Antibody Fv mutations against a DUF4873 domain-containing protein

Target, a DUF4873 domain-containing protein: MSYDGPALIGATPVRLRLAGRWEPIDGRYHWGGRVAPDPAIAQLVRAGRRDVRVTIADRSAPARLAEVDPWGGVRITGVGTPPWPAEEEDDDGAGSP

Starting Fv, with heavy and light chains each numbered sequentially: VH: QVQLVQSGAEVKKPGASVKVSCKASGYSFLSSIFEWVRQAPRQGLEWMGEIIPRTGATRLNQKFKDRVTMTRDTSTSTVYMELSSLRSEDTAVYYCARSRDAIPMEYWGQGTLVTVSS VL: DIVMTQTPLSLSVTPGQPASISCRSSQSRLDDDGPSLFYWYLHKPGQPPQLLIYEISKRASGVPDRFSGSGSGTDFTLKISRVEAEDVGVYYCMQEWEDPTTFGGGTKVEIK

Folding the sequences together gives this model.
């Protein structure tokens, strides 16, 4: 499962590129990726802030911010239910009105 | 600097609804998240939900999901919490609180006493 | 829902003496790294609640350094190295790593 699109970290609009997989060793879903360069998010990391909530549409999840890269992007990780919507499950058929 | 001013105390009968307002100033309204927390007499704090004014998205405590509505008016920098089908156990002080960045409920309103009695 | 259990329920402290408040969460196993979205609030008489500690151990702006927080897993502690008169009130822990956000039951701190 992956996501590339708009999100909120707290109330700050950002763009995220995320991917995740179920990890058999610990039995949890792991997700993570990158926050596109954003001065406010980079400042949170430099100030020592690590743990945030990420919101995508009407879903949110806790996440951890890590290092700022040379371009101002930030690594972000999470464990458990990801903040982006799963694809819809099978429905009653394609083309239903 | 940061101020949250809530609407005044209300007395309601069981079955009615109440709508509490919280007007924010001193910080960008769209850079905030607003929380609603209540405290019944001689009880602890209870989180009811939050709203993100930028999108209108809400996150509601399931306990209240079918009775609570949270809205905002960006033109007046005001958030609202409406609780319907009131019961006597809904008697409480209702607080709004402003969260910013990753710091939740950093600033709180003065509280609004809602009394539900027959 | 995660239940946050505080002990003691009340604490009567001689001014200048230390105080320690414990908060235990009902679920620890959902995150091997420990809970990261954990906070302490103080509700003084006649005032709205105020934030003391965020991210387990970081003091909010304006909070004196006599307040310190620690913890991991399910067990968290707030310490006041020397209690002063303005520290009177009810202390609440709070978690927001799992929906819904929940507070502890509170610990009342008084001066004796």
């Amino acid at each position: 499962m992956s996501y590339d699109g708009p999100a909120l970290i707290g109330a700050t609009p950002v763009r995220l590129r995320l991917a995740g997989r179920w990890e058999p060793i610990d039995g949890r879903y792991h997700w993570g990726g990158r926050v596109a360069p954003d001065p406010a998010i980079a400042q949170l990391v430099r100030a020592g802030r690590r743990d945030v909530r990420v919101t995508i549409a009407d879903r949110s999840a806790p996440a951890r911010l890590a290092e700022v890269d040379p371009w101002g992007g930030v690594r972000i990780t999470g464990v458990g239910t990801p903040p982006w919507p799963a694809e819809e499950e099978d429905d009653d058929g394609a083309g239903s009105p | 600097q940061v101020q949250l001013v809530q609407s005044g105390a209300e007395v309601k009968k069981p079955g009615a609804s109440v709508k509490v307002s919280c007007k924010a100033s001193g910080y960008s309204f769209l850079s905030s998240i607003f929380e609603w927390v209540r405290q019944a007499p001689r009880q602890g704090l209870e989180w009811m939900g939050e709203i993100i004014p930028r999108t209108g998205a809400t996150r509601l405590n399931q306990k209240f999901k079918d009775r609570v509505t949270m809205t905002r008016d960006t033109s007046t920098s005001t958030v609202y919490m409406e609780l319907s089908s009131l019961r006597s156990e809904d008697t409480a002080v209702y607080y709004c609180a402003r969260s910013r960045d990753a710091i939740p409920m950093e600033y709180w309103g003065q509280g609004t006493l809602v009394t539900v009695s027959s | 829902d995660i239940v946050m259990t505080q002990t003691p329920l009340s604490l009567s402290v001689t001014p200048g003496q230390p105080a320690s408040i414990s908060c235990r969460s009902s679920q620890s196993r959902l995150d091997d790294d420990g809970p990261s979205l954990f906070y302490w609030y103080l509700h003084k008489p006649g005032q709205p609640p105020q934030l003391l500690i965020y991210e387990i151990s970081k003091r909010a702006s304006g909070v004196p350094d006599r307040f310190s927080g620690s913890g991991s897993g399910t067990d968290f502690t707030l310490k006041i190295s020397r209690v002063e008169a303005e520290d009177v009130g009810v202390y609440y822990c709070m978690q927001e790593w799992e929906d819904p956000t929940t507070f502890g039951g509170g610990t009342k701190v008084e001066i004796k």

All structures and binding effects described here are computed, not measured.

Step 1. Problem: Light Asp33 in CDR-L1 only grazes target Arg64. What does p.Asp33Glu do? Solution: The mutation is predicted to be neutral, and the parent sequence stays. The longer glutamate rests against target Arg64 and forms a salt bridge, but light Arg29 also comes near that arginine, so repulsion may cancel the gain.

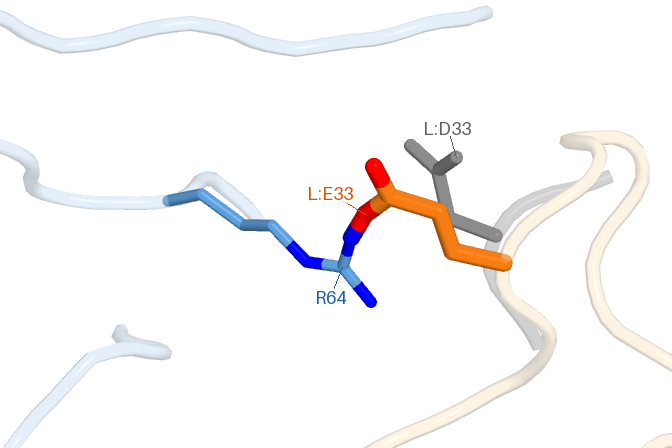
Light p.Asp33Glu beside target Arg64, with the old side chain gray, the new one orange and the target residue blue. Here and below, any dashes link polar atoms that lie close in one sampled model; some don't hold up in repeat predictions, and the text doesn't count them.

Step 2. Problem: Heavy Asp101 in CDR-H3 lies against Leu44 in a target helix. How does p.Asp101Asn fare? Solution: Predicted affinity is about the same, and the mutation is not kept. Asparagine only brushes target Leu44 and Arg49, and the result suggests that the negative charge contributes little here.

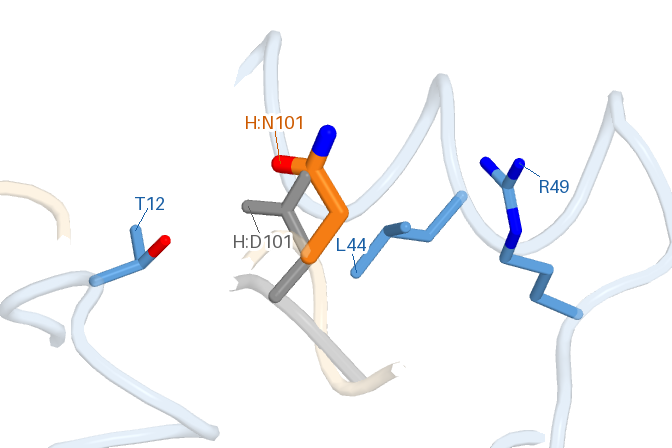
Heavy p.Asp101Asn with target Thr12, Leu44 and Arg49.

Step 3. Problem: Heavy Ile33 in CDR-H1 covers Gly10 in a target loop. What follows from p.Ile33Pro? Solution: The variant underperforms in silico and is dropped. It yields no reliable model of the complex. Proline restricts the backbone and lacks an amide hydrogen, so it may distort the CDR.

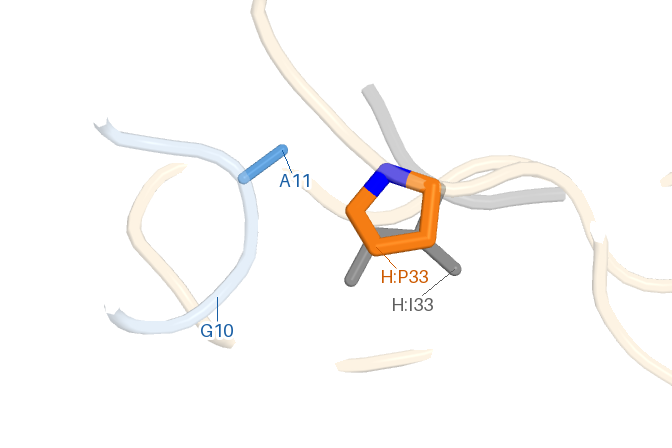
Heavy p.Ile33Pro with target Gly10 and Ala11.

Step 4. Problem: Heavy Ile52 in CDR-H2 sits against the target strand residues Leu8 and Thr55. What is the effect of p.Ile52Thr? Solution: It is predicted to be strongly deleterious, so isoleucine stays. The new contacts are uncertain, but threonine, though also branched, is probably too small and polar for this patch.

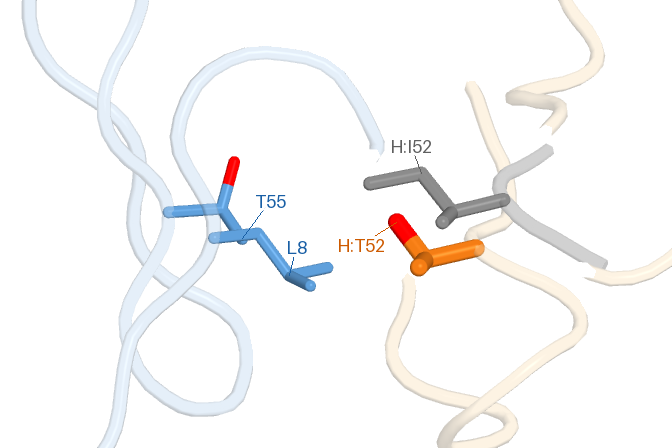
Heavy p.Ile52Thr with target Leu8 and Thr55.

Step 5. Problem: Light Lys58 in CDR-L2 hydrogen-bonds to the backbone of target Gly48. What happens with p.Lys58Gln? Solution: The predicted effect is neutral, leaving the parent sequence unchanged. Glutamine makes no lasting target contact, so the original bond seems dispensable, perhaps because water can replace it.

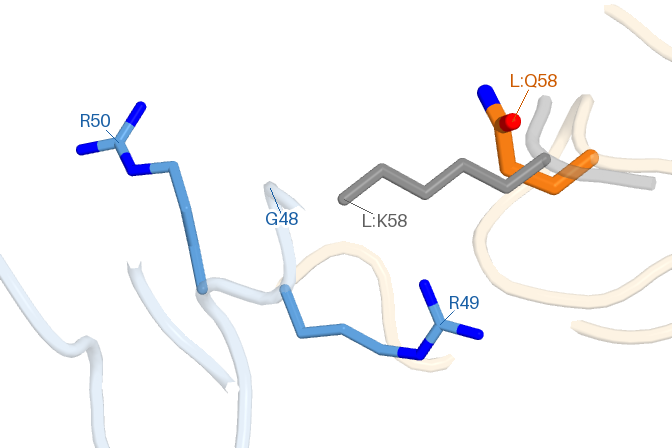
Light p.Lys58Gln with target Gly48, Arg49 and Arg50.

Step 6. Problem: Heavy Arg54 in CDR-H2 hydrogen-bonds to the backbone of target Ala11 and leans on target Pro13. What does p.Arg54Ala do? Solution: It is expected to reduce affinity and is discarded. Alanine loses both interactions, probably for lack of reach. Light Asp31 also approaches target Asp26, which may add repulsion.

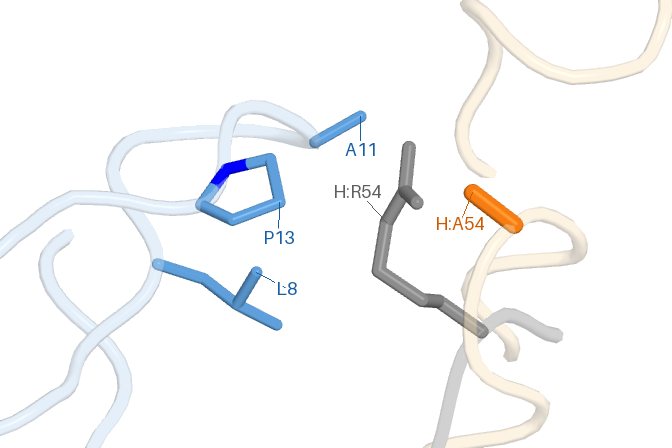
Heavy p.Arg54Ala with target Leu8, Ala11 and Pro13.

Step 7. Problem: Light Asp99 in CDR-L3 forms a salt bridge with Arg53 on a target strand. How does p.Asp99Ile fare? Solution: The predicted effect is strongly negative, and aspartate stays. The complex cannot be modelled with confidence, but a branched hydrophobic side chain plausibly fits poorly beside the charged end of target Arg53.

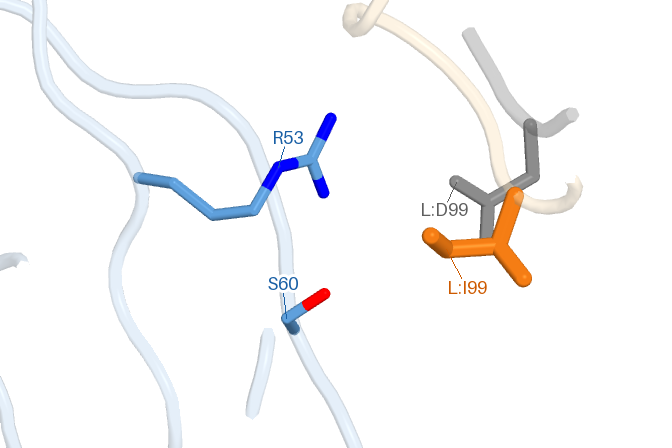
Light p.Asp99Ile with target Arg53 and Ser60.

Step 8. Problem: What if the same light Asp99, paired with target Arg53, undergoes p.Asp99Gln? Solution: This variant underperforms the parent sequence in silico and is set aside. Glutamine trades the salt bridge for a hydrogen bond to target Ser60. Heavy Arg59 also bonds to that serine and light Leu37 meets target Val52, while heavy Arg54 loses its bond to target Ala11. The longer side chain may shift the interface unfavorably.

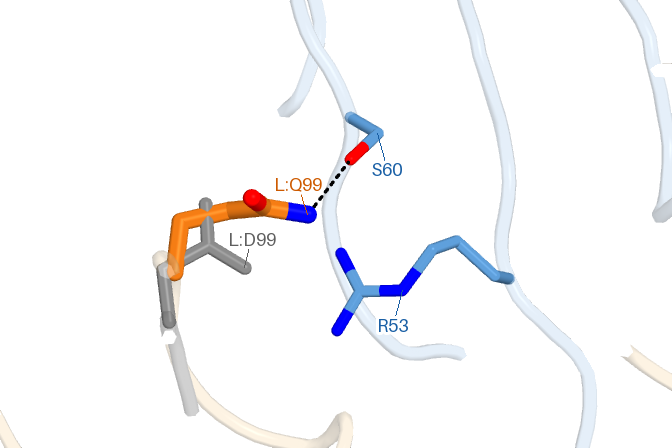
Light p.Asp99Gln with target Arg53 and Ser60.

Step 9. Problem: Heavy Ala57 in CDR-H2 makes only glancing contact with the target's own Ala57. What follows from p.Ala57Phe? Solution: The mutation is expected to enhance affinity and joins the parent sequence. The ring lies across target Thr55, Asp58, Arg59 and Ser60, probably burying surface that alanine cannot reach. This apparently outweighs a new approach of light Arg29 to the like-charged target Arg64.

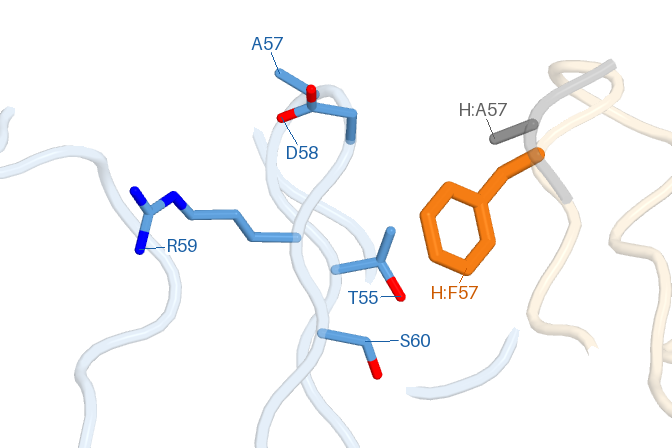
Heavy p.Ala57Phe with target Thr55, Ala57, Asp58, Arg59 and Ser60.

Step 10. Problem: Heavy Arg59 in CDR-H2 presses against target Arg53, although both are positive. What does p.Arg59Tyr do? Solution: It is expected to reduce affinity sharply and is rejected. No dependable structure shows why. Arginines can stack when nearby acids offset their charge, and tyrosine may disrupt such an arrangement.

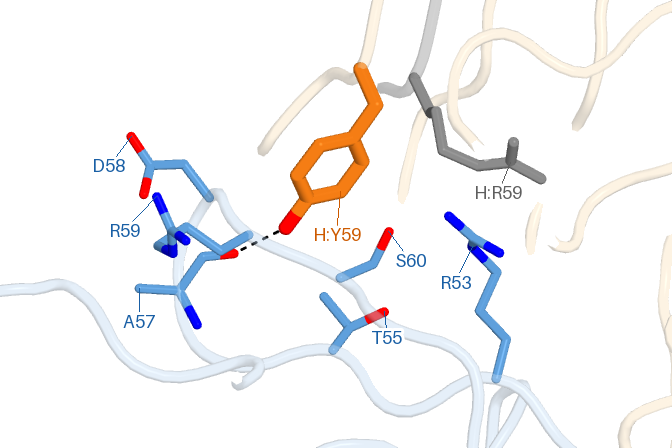
Heavy p.Arg59Tyr with target Arg53, Thr55 and Ala57 through Ser60.

Step 11. Problem: Light Tyr54, a framework residue, lies against target Arg49 and hydrogen-bonds to it. How does p.Tyr54Gln fare? Solution: It performs about like the parent sequence in silico and is not adopted. Glutamine has no persistent target contact, and packing also lapses between heavy Asp101 and target Leu44, heavy Ile103 and target Arg49, and light Leu30 and target Val79. The contacts do not explain why this costs so little.

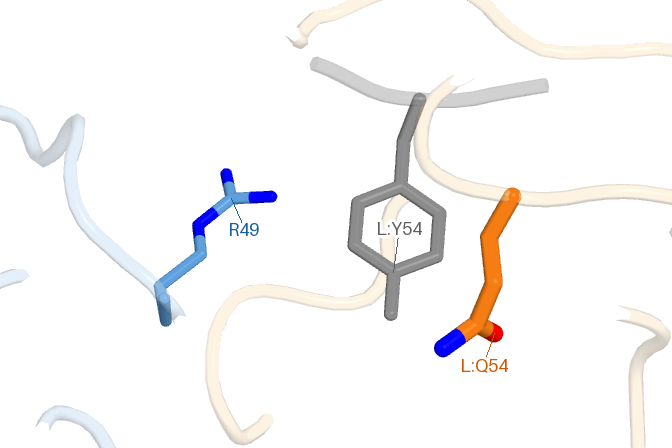
Light p.Tyr54Gln with target Arg49.

Step 12. Problem: Light Leu37 in CDR-L1 touches target Asp51 and Pro62. What is the effect of p.Leu37Asn? Solution: The change is predicted to be neutral, and leucine stays. Asparagine still meets target Asp51 but leaves the proline, suggesting that this hydrophobic contact matters little.

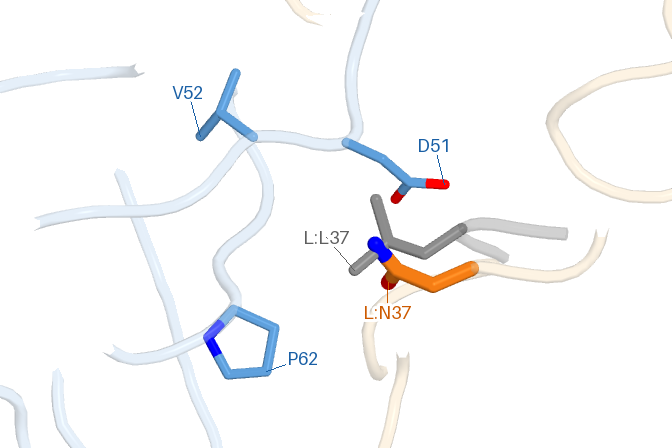
Light p.Leu37Asn with target Asp51, Val52 and Pro62.

Step 13. Problem: Heavy Phe57 spans target Thr55, Asp58, Arg59 and Ser60. What happens with p.Phe57Asp? Solution: The variant underperforms by a wide margin in silico, so phenylalanine remains. Aspartate merely skims target Ala57. Heavy Ile33 gains contact with target Ala11, but heavy Arg59 loses its packing with target Arg53, as does heavy Asp101 with target Leu44. Losing the ring's broad coverage is the likely cost, perhaps compounded by placing an acid near target Asp58.

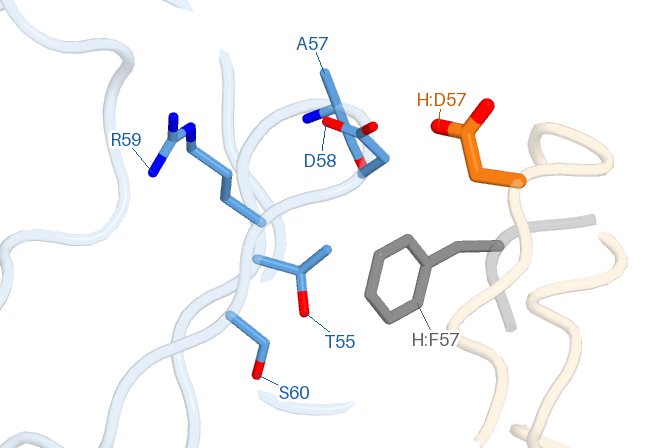
Heavy p.Phe57Asp with target Thr55, Ala57, Asp58, Arg59 and Ser60.

Step 14. Problem: Heavy Glu50 in CDR-H2 is only marginally in contact with target Arg53. What does p.Glu50Tyr do? Solution: The predicted effect is negative, and the mutation is dropped. Tyrosine just grazes target Arg53 and Ser60, so direct contacts explain little. Glutamate may help balance the charges of heavy Arg59 and target Arg53.

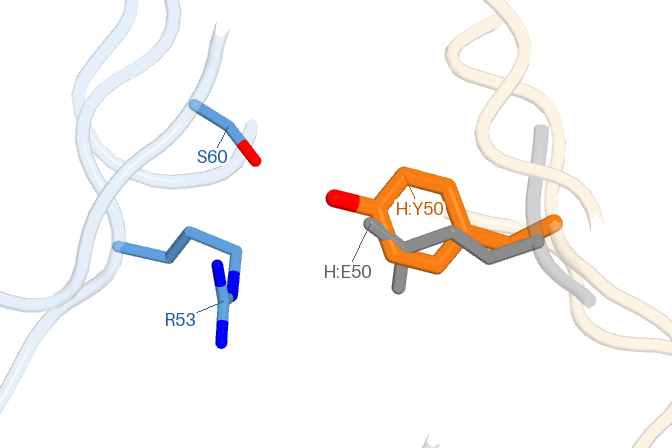
Heavy p.Glu50Tyr with target Arg53 and Ser60.

Step 15. Problem: Light Thr101 in CDR-L3 has no consistent contact with the target. How does p.Thr101Asn fare? Solution: The variant outperforms in silico and becomes the parent sequence. Asparagine does not engage the target either, but light Glu96 regains the packing against target Arg53 seen in the starting design. The benefit may be indirect, through the shape of CDR-L3.

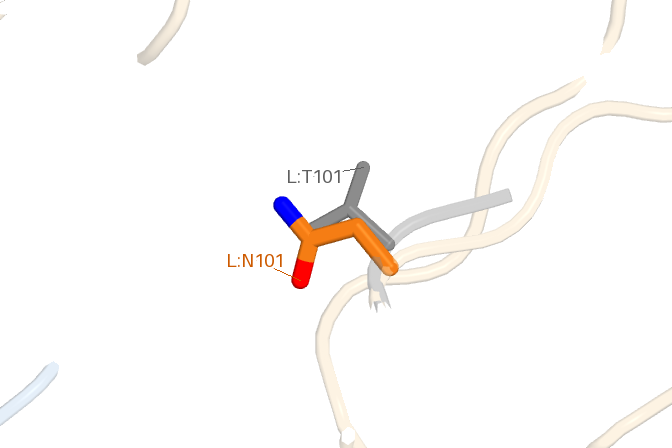
Light p.Thr101Asn, with no target residue near enough to be drawn.

Step 16. Problem: Light Asp99 still forms its salt bridge with target Arg53. What follows from p.Asp99Ser? Solution: The mutation is predicted to be neutral and is not carried forward. Serine hardly reaches target Arg53. Light Ser36 exchanges a hydrogen bond to target Arg64 for one to target Asp51, light Leu37 meets target Val52, and light Tyr54 loses its packing with target Arg49. Set beside isoleucine and glutamine, serine suggests that being small and polar matters more here than charge, although those mutations come from an earlier parent sequence.

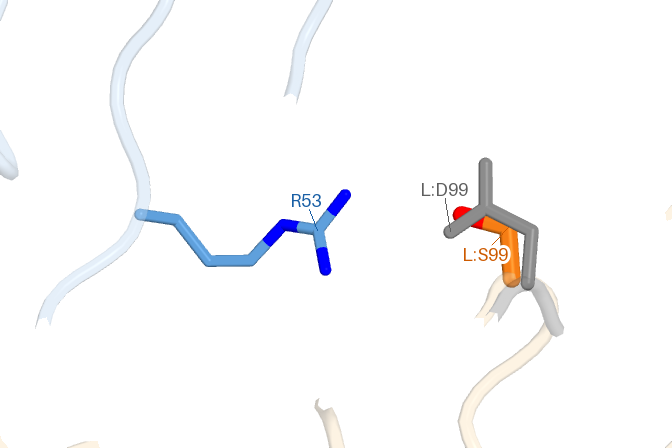
Light p.Asp99Ser with target Arg53.

The best design carries heavy p.Ala57Phe and light p.Thr101Asn. It far outperforms the starting design in silico, and its interface is modelled with confidence.

Final sequence: VH: QVQLVQSGAEVKKPGASVKVSCKASGYSFLSSIFEWVRQAPRQGLEWMGEIIPRTGFTRLNQKFKDRVTMTRDTSTSTVYMELSSLRSEDTAVYYCARSRDAIPMEYWGQGTLVTVSS VL: DIVMTQTPLSLSVTPGQPASISCRSSQSRLDDDGPSLFYWYLHKPGQPPQLLIYEISKRASGVPDRFSGSGSGTDFTLKISRVEAEDVGVYYCMQEWEDPNTFGGGTKVEIK

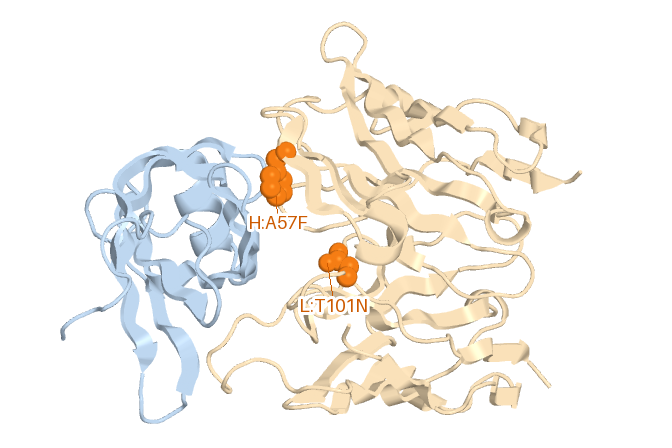
The whole final complex, with the target pale blue, the binder pale orange and the side chains from heavy p.Ala57Phe and light p.Thr101Asn as orange spheres.

Against this target, the predictions favor an interface built around CDR-H2. They call for a hydrophobic isoleucine at heavy 52 against target Leu8 and Thr55, a long arginine at heavy 54 reaching the backbone of target Ala11, and an aromatic ring at heavy 57 over target Thr55 and Asp58 through Ser60. Heavy Ile33 adds cover at target Gly10.

Around target Arg53, they favor arginine at heavy 59, glutamate at heavy 50 and a small polar residue, aspartate or serine, at light 99, with asparagine at light 101 as likely indirect support. Heavy 101 and light 33, 37, 54 and 58 each tolerate the polar replacement tried, so a modelled contact need not be an essential one.

The predictions argue against proline at heavy 33, smaller side chains at heavy 52 or 54, aspartate at heavy 57, tyrosine at heavy 50 or 59, and a hydrophobic or longer side chain at light 99.